# Building a minibinder against a Vibrio lysophospholipase

A tryptophan stands out from a β-strand of the lysophospholipase of *Vibrio ishigakensis*, offering its broad ring beside a run of leucines. This protein, possibly represented here by a single domain, is the target for an 85-residue minibinder. All structures and binding outcomes that follow are computed by a model, and none is measured.

Target sequence: MQASYDNYLSETQAWVEKHRVFIGDNHQKELDAVLPFEIKPENPNGKGILLVHGLGDSPYSYTDIAPNLAKQGYLVRVILLPGHGTRAADLGLPELKDWQGVVKHHYELLSKKVDSVWLGGFSTGANLVTELAYQTPEVEGLLLFSPAFMPRDSMAKLSLMRTGL

Starting binder: MKIKIEHIEKVTIEIDGKEREAKVYRVTVEKDGKKIEFEIVQSGDLVFVDLSEFPPPDDEEAVLVIYTDDIEEAVRKILSFLSLS

Predicted structure:
């Protein structure tokens, strides 16, 4: 795994450019939608947030949310999960531990750059960051988007019910 | 800045397919003559905030989750996350 996020971005771009089966004529637009990215805040608040997309999805899911967090002062990192961004058949190559390892690695890299780290995720990404947070007391908290919970995961879809008692 | 945390009621919530007791608190924050109110839900060592109660820029259904049994710590982290502290 890459020792710096800049190396991660560069190597991931080269890998995706080489291996992606492009759908349309505008290859750069497709790359922009699938590649991991970082947004450095103009006015840092000392915090970072690592965002993890869902199964079969991409960092594009965060293109509206990530800039808003950066405007609030967060160092924002959005990763691309292994087996994503190239072709559909590649989704079956990684094991769950490969995804967990990548999420943990990028948490560790981000934690060296900021005073505290938040984790966020959609669906499968929500499950991955929830599992890491259970193992990592230093994580400040979670931002969960429409989470999908698997039967073996520790988190279920949150619902609020009032009993009046 | 002044922060008031009031226990409002007990509710039942569902986590991982199981019902759990939870407490609802109203948080009132006053800063520079402005007042913001929102509700939080605590169940054991989990504190939840439904972010749909806050103004855009985020229209997504999102939940903030804090792992603590200390409601004051949870409120401080929530306000810090929202850049209100």
């Amino acid at each position: 795994m890459q020792a710096s996020y800049d190396n991660y971005l560069s190597e991931t771009q080269a890998w995706v450019e080489k291996h992606r089966v492009f759908i349309g004529d505008n290859h750069q637009k497709e790359l922009d939608a699938v590649l991991p990215f970082e947004i450095k805040p103009e006015n840092p608040n000392g915090k970072g947030i690592l965002l993890v997309h869902g199964l079969g999805d991409s960092p594009y899911s965060y293109t509206d949310i990530a800039p808003n967090l950066a405007k609030q002062g967060y160092l924002v990192r959005v990763i691309l999960l292994p087996g994503h961004g190239t072709r559909a058949a590649d989704l079956g190559l990684p094991e769950l531990k490969d995804w967990q390892g990548v999420v943990k690695h990028h948490y560790e890299l981000l934690s060296k750059k900021v005073d505290s780290v938040w984790l966020g995720g959609f669906s499968t990404g929500a499950n991955l960051v929830t599992e890491l947070a259970y193992q990592t007391p230093e994580v400040e908290g979670l931002l969960l988007f429409s989470p999908a919970f698997m039967p073996r995961d520790s988190m279920a879809k949150l619902s609020l019910m009032r009993t009046g008692l | 800045m002044k922060i008031k945390i009031e226990h409002i009621e007990k509710v039942t919530i569902e986590i991982d397919g199981k019902e759990r007791e939870a407490k609802v608190y109203r948080v009132t924050v006053e800063k520079d003559g402005k007042k913001i109110e929102f509700e939080i839900v605590q169940s054991g060592d989990l504190v939840f905030v439904d972010l749909s109660e806050f103004p855009p820029p985020d229209d997504e259904e999102a939940v903030l989750v804090i792992y603590t049994d200390d409601i004051e710590e949870a409120v401080r982290k929530i306000l810090s996350f929202l850049s209100l502290s």

In the starting model, binder Val63 and Val65 pair through backbone hydrogen bonds with target Leu144 and Leu142, forming a shared sheet. The tryptophan, target Trp118, lies alongside. Each candidate makes one edit to the running best, initially this starting design, and is compared with it.

## The pairing strand and its flanks

Q: Binder Ile66, on the pairing strand, rests against target Trp118. What does p.Ile66Ser do?

A: It is predicted to destabilize the complex severely, and the model finds no bound arrangement it can trust. There are thus no new contacts to interpret. Serine is small and polar, so it plausibly leaves the ring uncovered, and it also favors a strand less than isoleucine does.

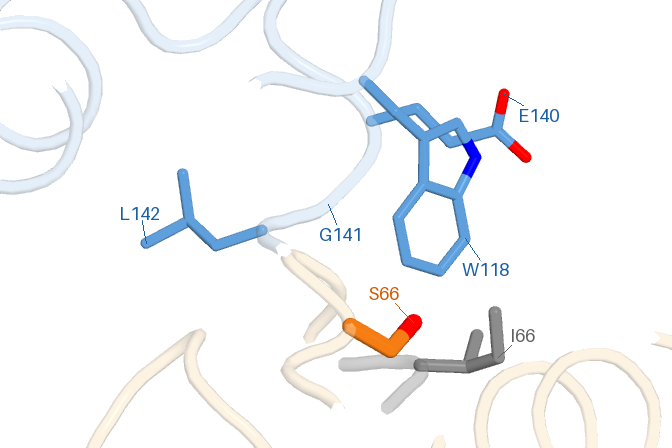
The p.Ile66Ser site near target Trp118 and Leu142, with the old side chain gray, the new one orange and target residues blue. Throughout, dashed lines are the polar contacts of just the one model drawn; the text goes by what most predictions agree on, which may be fewer bonds.

Q: Binder Ile13, on the first strand, only grazes target Leu158. How does p.Ile13Phe fare?

A: Predicted affinity falls. Phe13 meets target Ala156, but the binder shifts. Its Phe81 and Ser83 find new partners, while its Val65 leaves target Leu144 and backbone hydrogen bonds to target Lys47 and Tyr74 disappear. Accommodating the ring at the edge seems to cost more elsewhere than it earns.

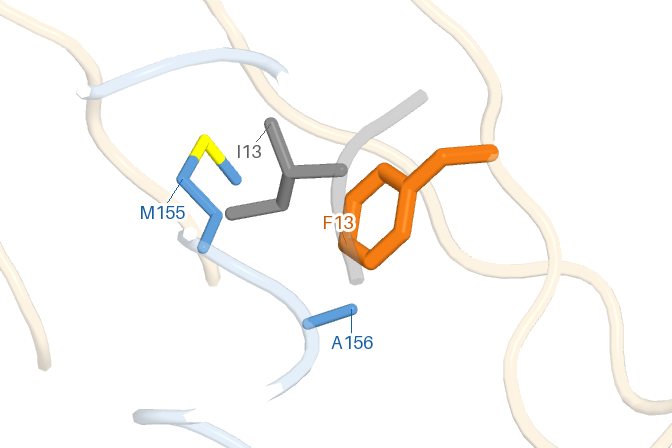
p.Ile13Phe beside target Met155 and Ala156, with the old binder laid onto the new pose.

Q: Binder Glu60, in the loop leading into the pairing strand, lies against target Ile65 and Phe145. What follows from p.Glu60Tyr?

A: A large rise in predicted affinity makes this candidate the running best. In a shifted pose, Tyr60 packs against target Ile65 and Leu69 and hydrogen-bonds to Gln72, while binder Ala62 gains contact with target Leu143. A carboxylate is poorly suited to such greasy neighbors, so removing the charge may matter as much as adding the ring.

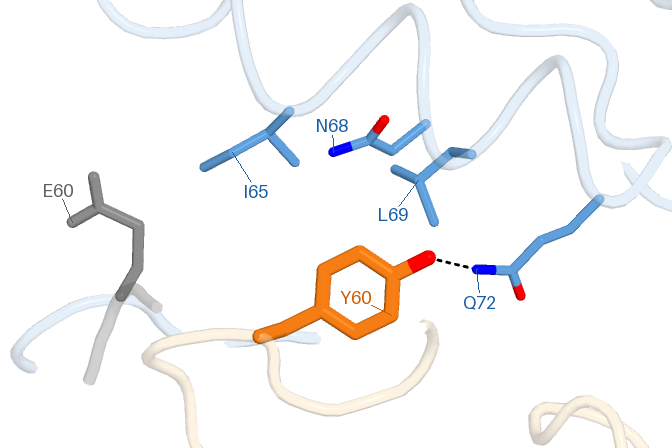
p.Glu60Tyr among target Ile65, Asn68, Leu69 and Gln72, with the old binder superimposed on the new pose.

## The helix and the loop

Q: Binder Phe81, on the helix, nestles among target Tyr74, Trp118 and Leu143, and its backbone hydrogen-bonds to Tyr74. What happens with p.Phe81Tyr?

A: The edit is expected to reduce affinity sharply. The binder adopts a different pose, in which Tyr81 hardly reaches target Leu143. The pocket probably has neither room nor a polar partner for the added hydroxyl.

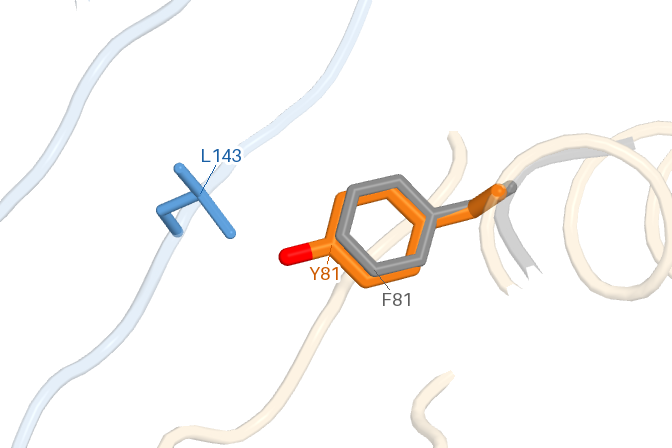
p.Phe81Tyr near target Leu143, with the old binder laid onto the new pose.

Q: Binder Ala62, just before the pairing strand, touches target Leu143 and Phe145. How does the complex respond to p.Ala62Arg?

A: It is predicted to be greatly destabilized. Arg62 keeps only Phe145, and the binder moves: its Tyr60 trades target Leu69 and Gln72 for Phe145, and its Phe48 leaves target Leu158. A long, charged chain likely cannot fit a nonpolar spot where a methyl group sits comfortably.

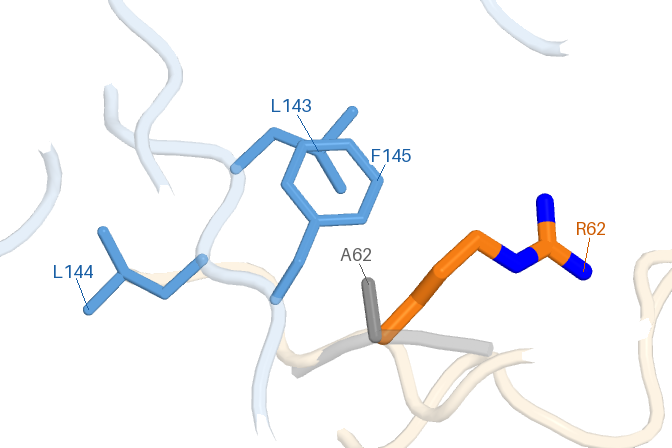
p.Ala62Arg next to target Leu143, Leu144 and Phe145.

## Along the shared sheet

Q: Binder Tyr67, at the far end of the pairing strand, contacts target Ala133 and Leu142. What is the effect of p.Tyr67Leu?

A: It is expected to enhance affinity and is carried forward alongside Tyr60. Leu67 lies against Ala133 and Tyr134 on a target helix, where a compact aliphatic group may fit more easily. The pose shifts, adding a salt bridge between binder Glu9 and target Arg162. However, binder Tyr60 lets go of target Leu69 and Gln72, and binder Ala62 of target Leu143, so the gain is hard to assign to any one contact.

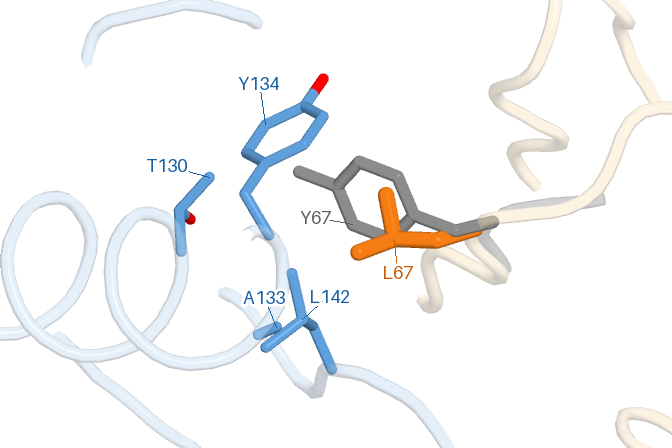
p.Tyr67Leu with target Thr130, Ala133, Tyr134 and Leu142.

Q: Binder Leu64, in the middle of that strand, presses against target Trp118 and Leu143. What comes of p.Leu64Asn?

A: Predicted affinity falls steeply. Asn64 still touches Trp118 and even hydrogen-bonds to the backbone of target Leu142, but loses Leu143. As the binder shifts, its Glu9 and Glu39 lose their salt bridges to target Arg162. The new hydrogen bond apparently cannot repay the cost of putting an amide in a hydrophobic cluster.

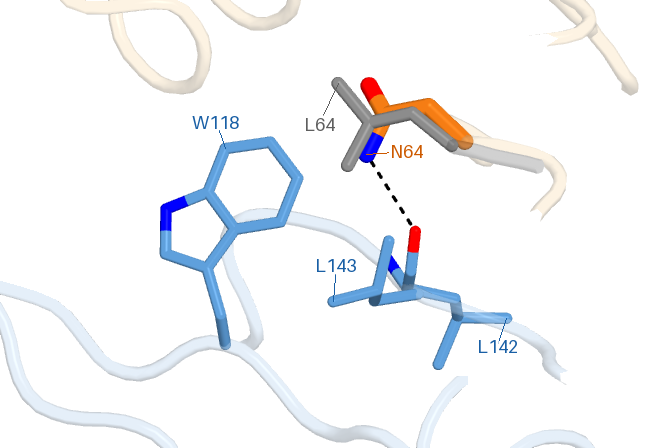
p.Leu64Asn beside target Trp118, Leu142 and Leu143.

## The loop and the helix pocket

Q: In the running best, binder Tyr60 now only brushes target Phe145. Where does p.Tyr60Gln lead?

A: Predicted affinity is essentially unchanged, and Tyr60 stays. Gln60 packs against Phe145 in a shifted pose that lacks the bridge from binder Glu39 to target Arg162. Since glutamine is an uncharged counterpart of the original glutamate, the earlier gain may owe much to losing the charge, although the two comparisons start from different designs.

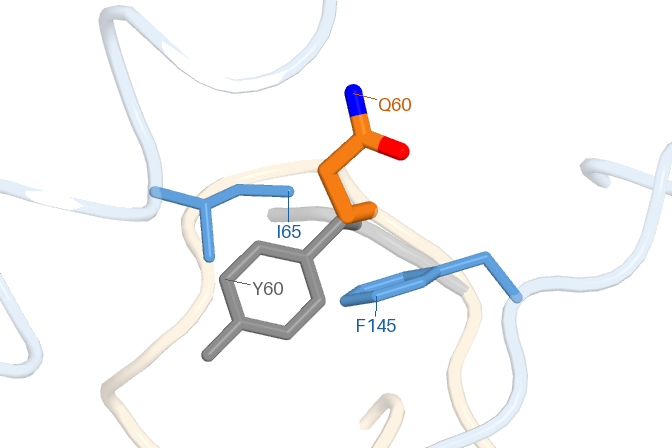
p.Tyr60Gln near target Ile65 and Phe145.

Q: Binder Pro57, in the same loop, leans on target Asn68. What does p.Pro57Asn bring?

A: Little change in predicted affinity, so it is not kept. Asn57 hydrogen-bonds to target Gln72, while the pose shifts and binder Glu9 and Glu39 part from target Arg162. Either the gains and losses balance, or these peripheral contacts count for little.

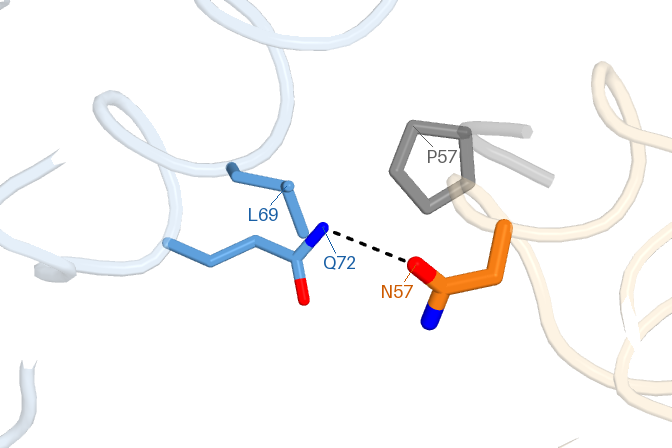
p.Pro57Asn near target Leu69 and Gln72, with the old binder overlaid on the new pose.

Q: Binder Phe81 still sits among target Tyr74, Trp118 and Leu143. What about p.Phe81Val?

A: This edit is predicted to destabilize the complex profoundly, and no reliable pose emerges. Valine is nonpolar but probably too short to fill the pocket, and it is a poorer helix former. Together with the tyrosine result, this suggests a need for both the size and the nonpolar character of phenylalanine.

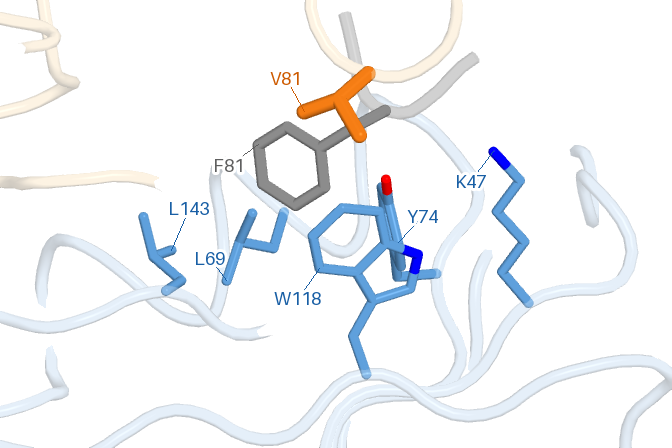
The p.Phe81Val site with target Lys47, Leu69, Tyr74, Trp118 and Leu143.

## The rim of the interface

Q: Binder Glu9, on the first strand, forms a salt bridge with target Arg162. What does the charge reversal p.Glu9Lys do?

A: Predicted affinity holds about level, and Glu9 remains. Lys9 just skims target Ser154. With a shift in pose, binder Val63 picks up target Phe149 and binder Glu39 also loses its bridge to Arg162. Salt bridges at a rim compete with water, which may explain why these are dispensable.

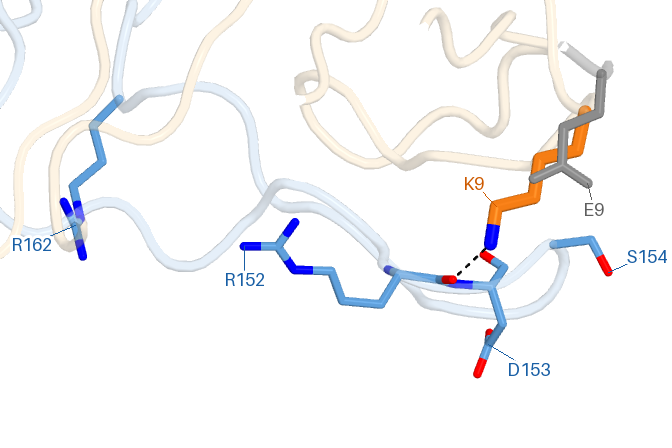
p.Glu9Lys with target Arg152, Asp153, Ser154 and Arg162.

Q: Binder Ser80, on the helix, hydrogen-bonds to target Lys47 through both side chain and backbone. How does p.Ser80Leu compare?

A: No appreciable change in affinity is expected, and the running best stands. Leu80 retains only the backbone bond. The binder shifts, returning its Tyr60 to target Leu69 and Gln72 and its Ala62 to target Leu143. The serine hydroxyl appears replaceable, though those recovered contacts could mask a cost.

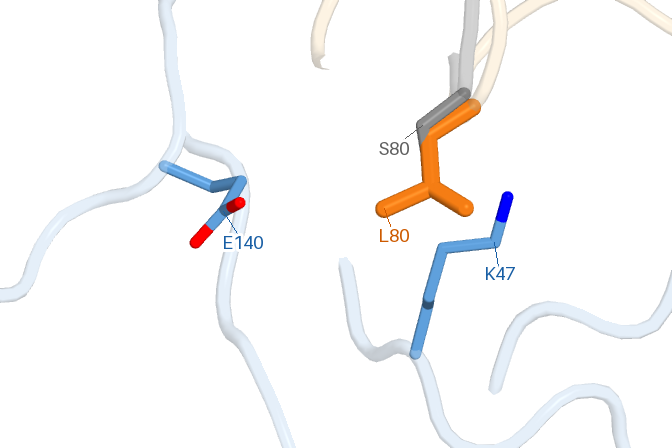
p.Ser80Leu beside target Lys47 and Glu140.

Q: Binder Leu46, on the fourth strand, makes only glancing contact with target Tyr134. What results from p.Leu46Val?

A: Predicted affinity stays much the same, so the edit is set aside. Val46 is similarly marginal against Tyr134, and the bridge from binder Glu39 to target Arg162 lapses. Shortening a side chain that contributes little contact presumably removes little.

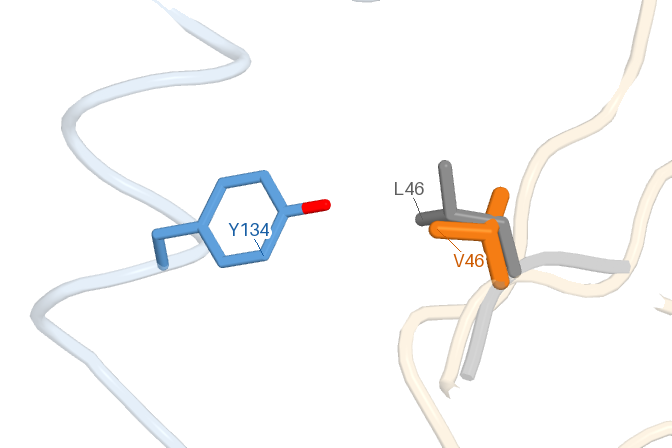
p.Leu46Val near target Tyr134.

## Facing Glu140

Q: Binder Lys77, on the helix, lies along target Glu140, with which it forms a salt bridge in the starting model. What is the outcome of p.Lys77Trp?

A: A large reduction in affinity is expected. Trp77 touches target Trp118 as well as Glu140, but the binder shifts, losing its bridges to target Arg162 and the backbone bond from its Phe81 to target Tyr74. Either the added bulk or the missing charge could be responsible.

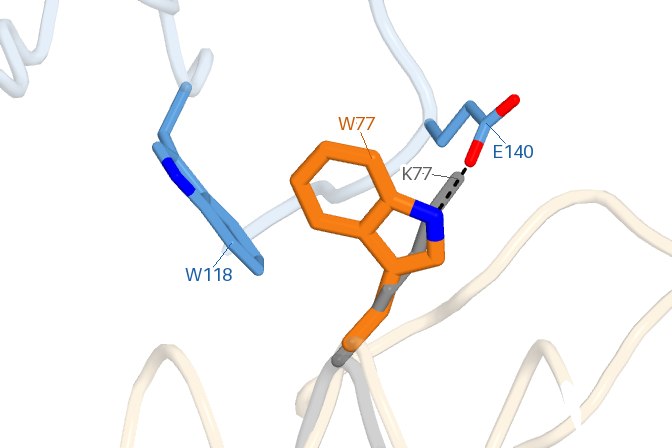
p.Lys77Trp with target Trp118 and Glu140.

Q: Methionine resembles lysine in shape but is uncharged. With binder Lys77 still against target Glu140, what does p.Lys77Met do?

A: Predicted affinity again drops a long way. Met77 stays against Glu140, yet the pose shifts, binder Leu67 leaves target Tyr134, and the helix loses its backbone bonds to target Lys47 and Tyr74. Since slim and bulky replacements both suffer, the positive charge is the likely requirement, even though the running best shows no direct salt bridge here.

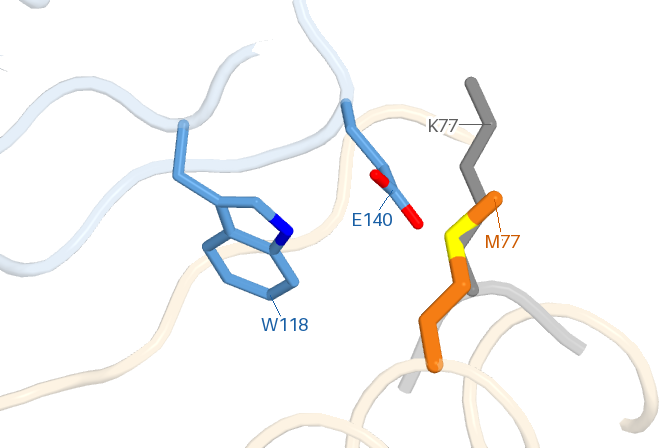
p.Lys77Met with target Trp118 and Glu140.

## Near Tyr134 and Arg162

Q: Binder Leu46 still scarcely reaches target Tyr134. How does p.Leu46Arg fare?

A: The edit is predicted to stabilize the complex and joins the running best. Arg46 both packs against Tyr134 and hydrogen-bonds to it. Binder Tyr60 regains target Leu69 and Gln72, and binder Ala62 regains target Leu143, though the backbone bond from binder Phe81 to target Tyr74 goes. Arginine probably supplies the reach and polar tip that leucine and valine lack.

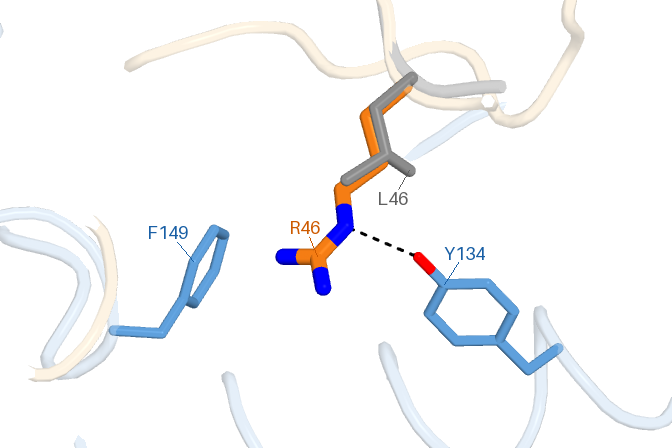
p.Leu46Arg near target Tyr134 and Phe149.

Q: Binder Glu39, on the third strand, is now only lightly in contact with target Arg162. What follows from p.Glu39Met?

A: Predicted affinity falls, and the edit is dropped. Met39 finds no lasting partner on the target. In the shifted pose, binder Glu61 makes a backbone bond to target Ser146, but binder Tyr60 loses target Gln72 and binder Ala62 loses target Leu143. The contacts do not clearly explain the decline, since earlier candidates shed the Glu39 salt bridge without apparent cost.

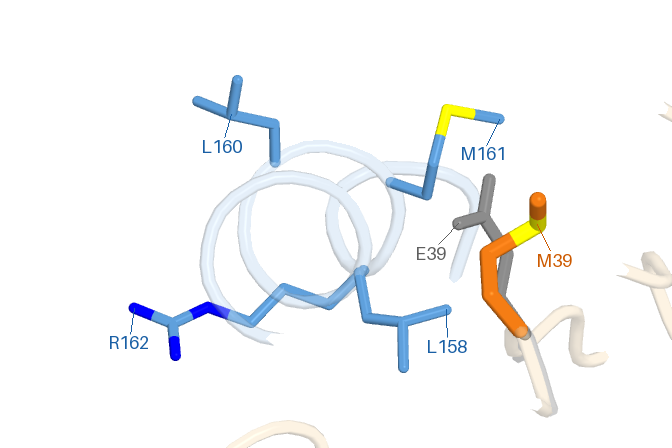
p.Glu39Met with target Leu158, Leu160, Met161 and Arg162.

## What this target asks of a binder

The best design overall is p.Leu46Arg+p.Glu60Tyr+p.Tyr67Leu. Its predicted affinity is far above that of the start, and its interface is modelled with confidence.

Final binder: MKIKIEHIEKVTIEIDGKEREAKVYRVTVEKDGKKIEFEIVQSGDRVFVDLSEFPPPDDYEAVLVILTDDIEEAVRKILSFLSLS

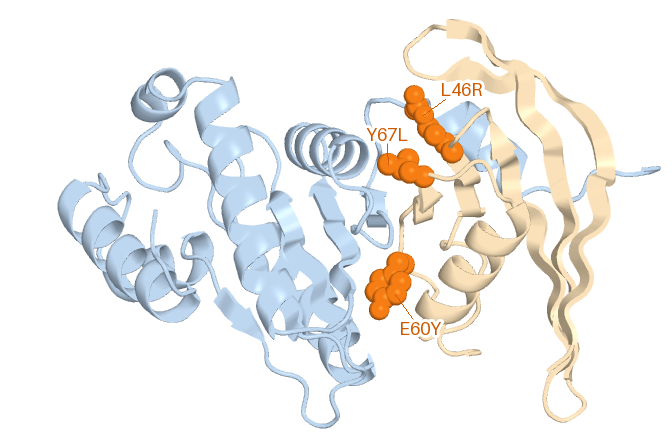
The final complex, with the target pale blue, the binder pale orange and the side chains that differ from the start as orange spheres.

The predictions favor a binder strand that pairs with target Leu142 and Leu144, backed by a hydrophobic cluster around target Trp118 and Leu143. In the binder, that means a small residue at 62, aliphatic side chains at 64 and 66, and phenylalanine at 81. Around this core they favor lysine at 77 facing target Glu140, leucine at 67 and arginine at 46 against target Tyr134, and an uncharged residue such as tyrosine at 60. Binder positions 9, 57 and 80 tolerate the replacements tried, while Glu39 is better left in place.

The same predictions argue against polar groups in the cluster, a smaller side chain at 81, added bulk at 13 or 62, and loss of the charge at 77. A new contact is of little use if it comes with a less favorable fit across the rest of the interface.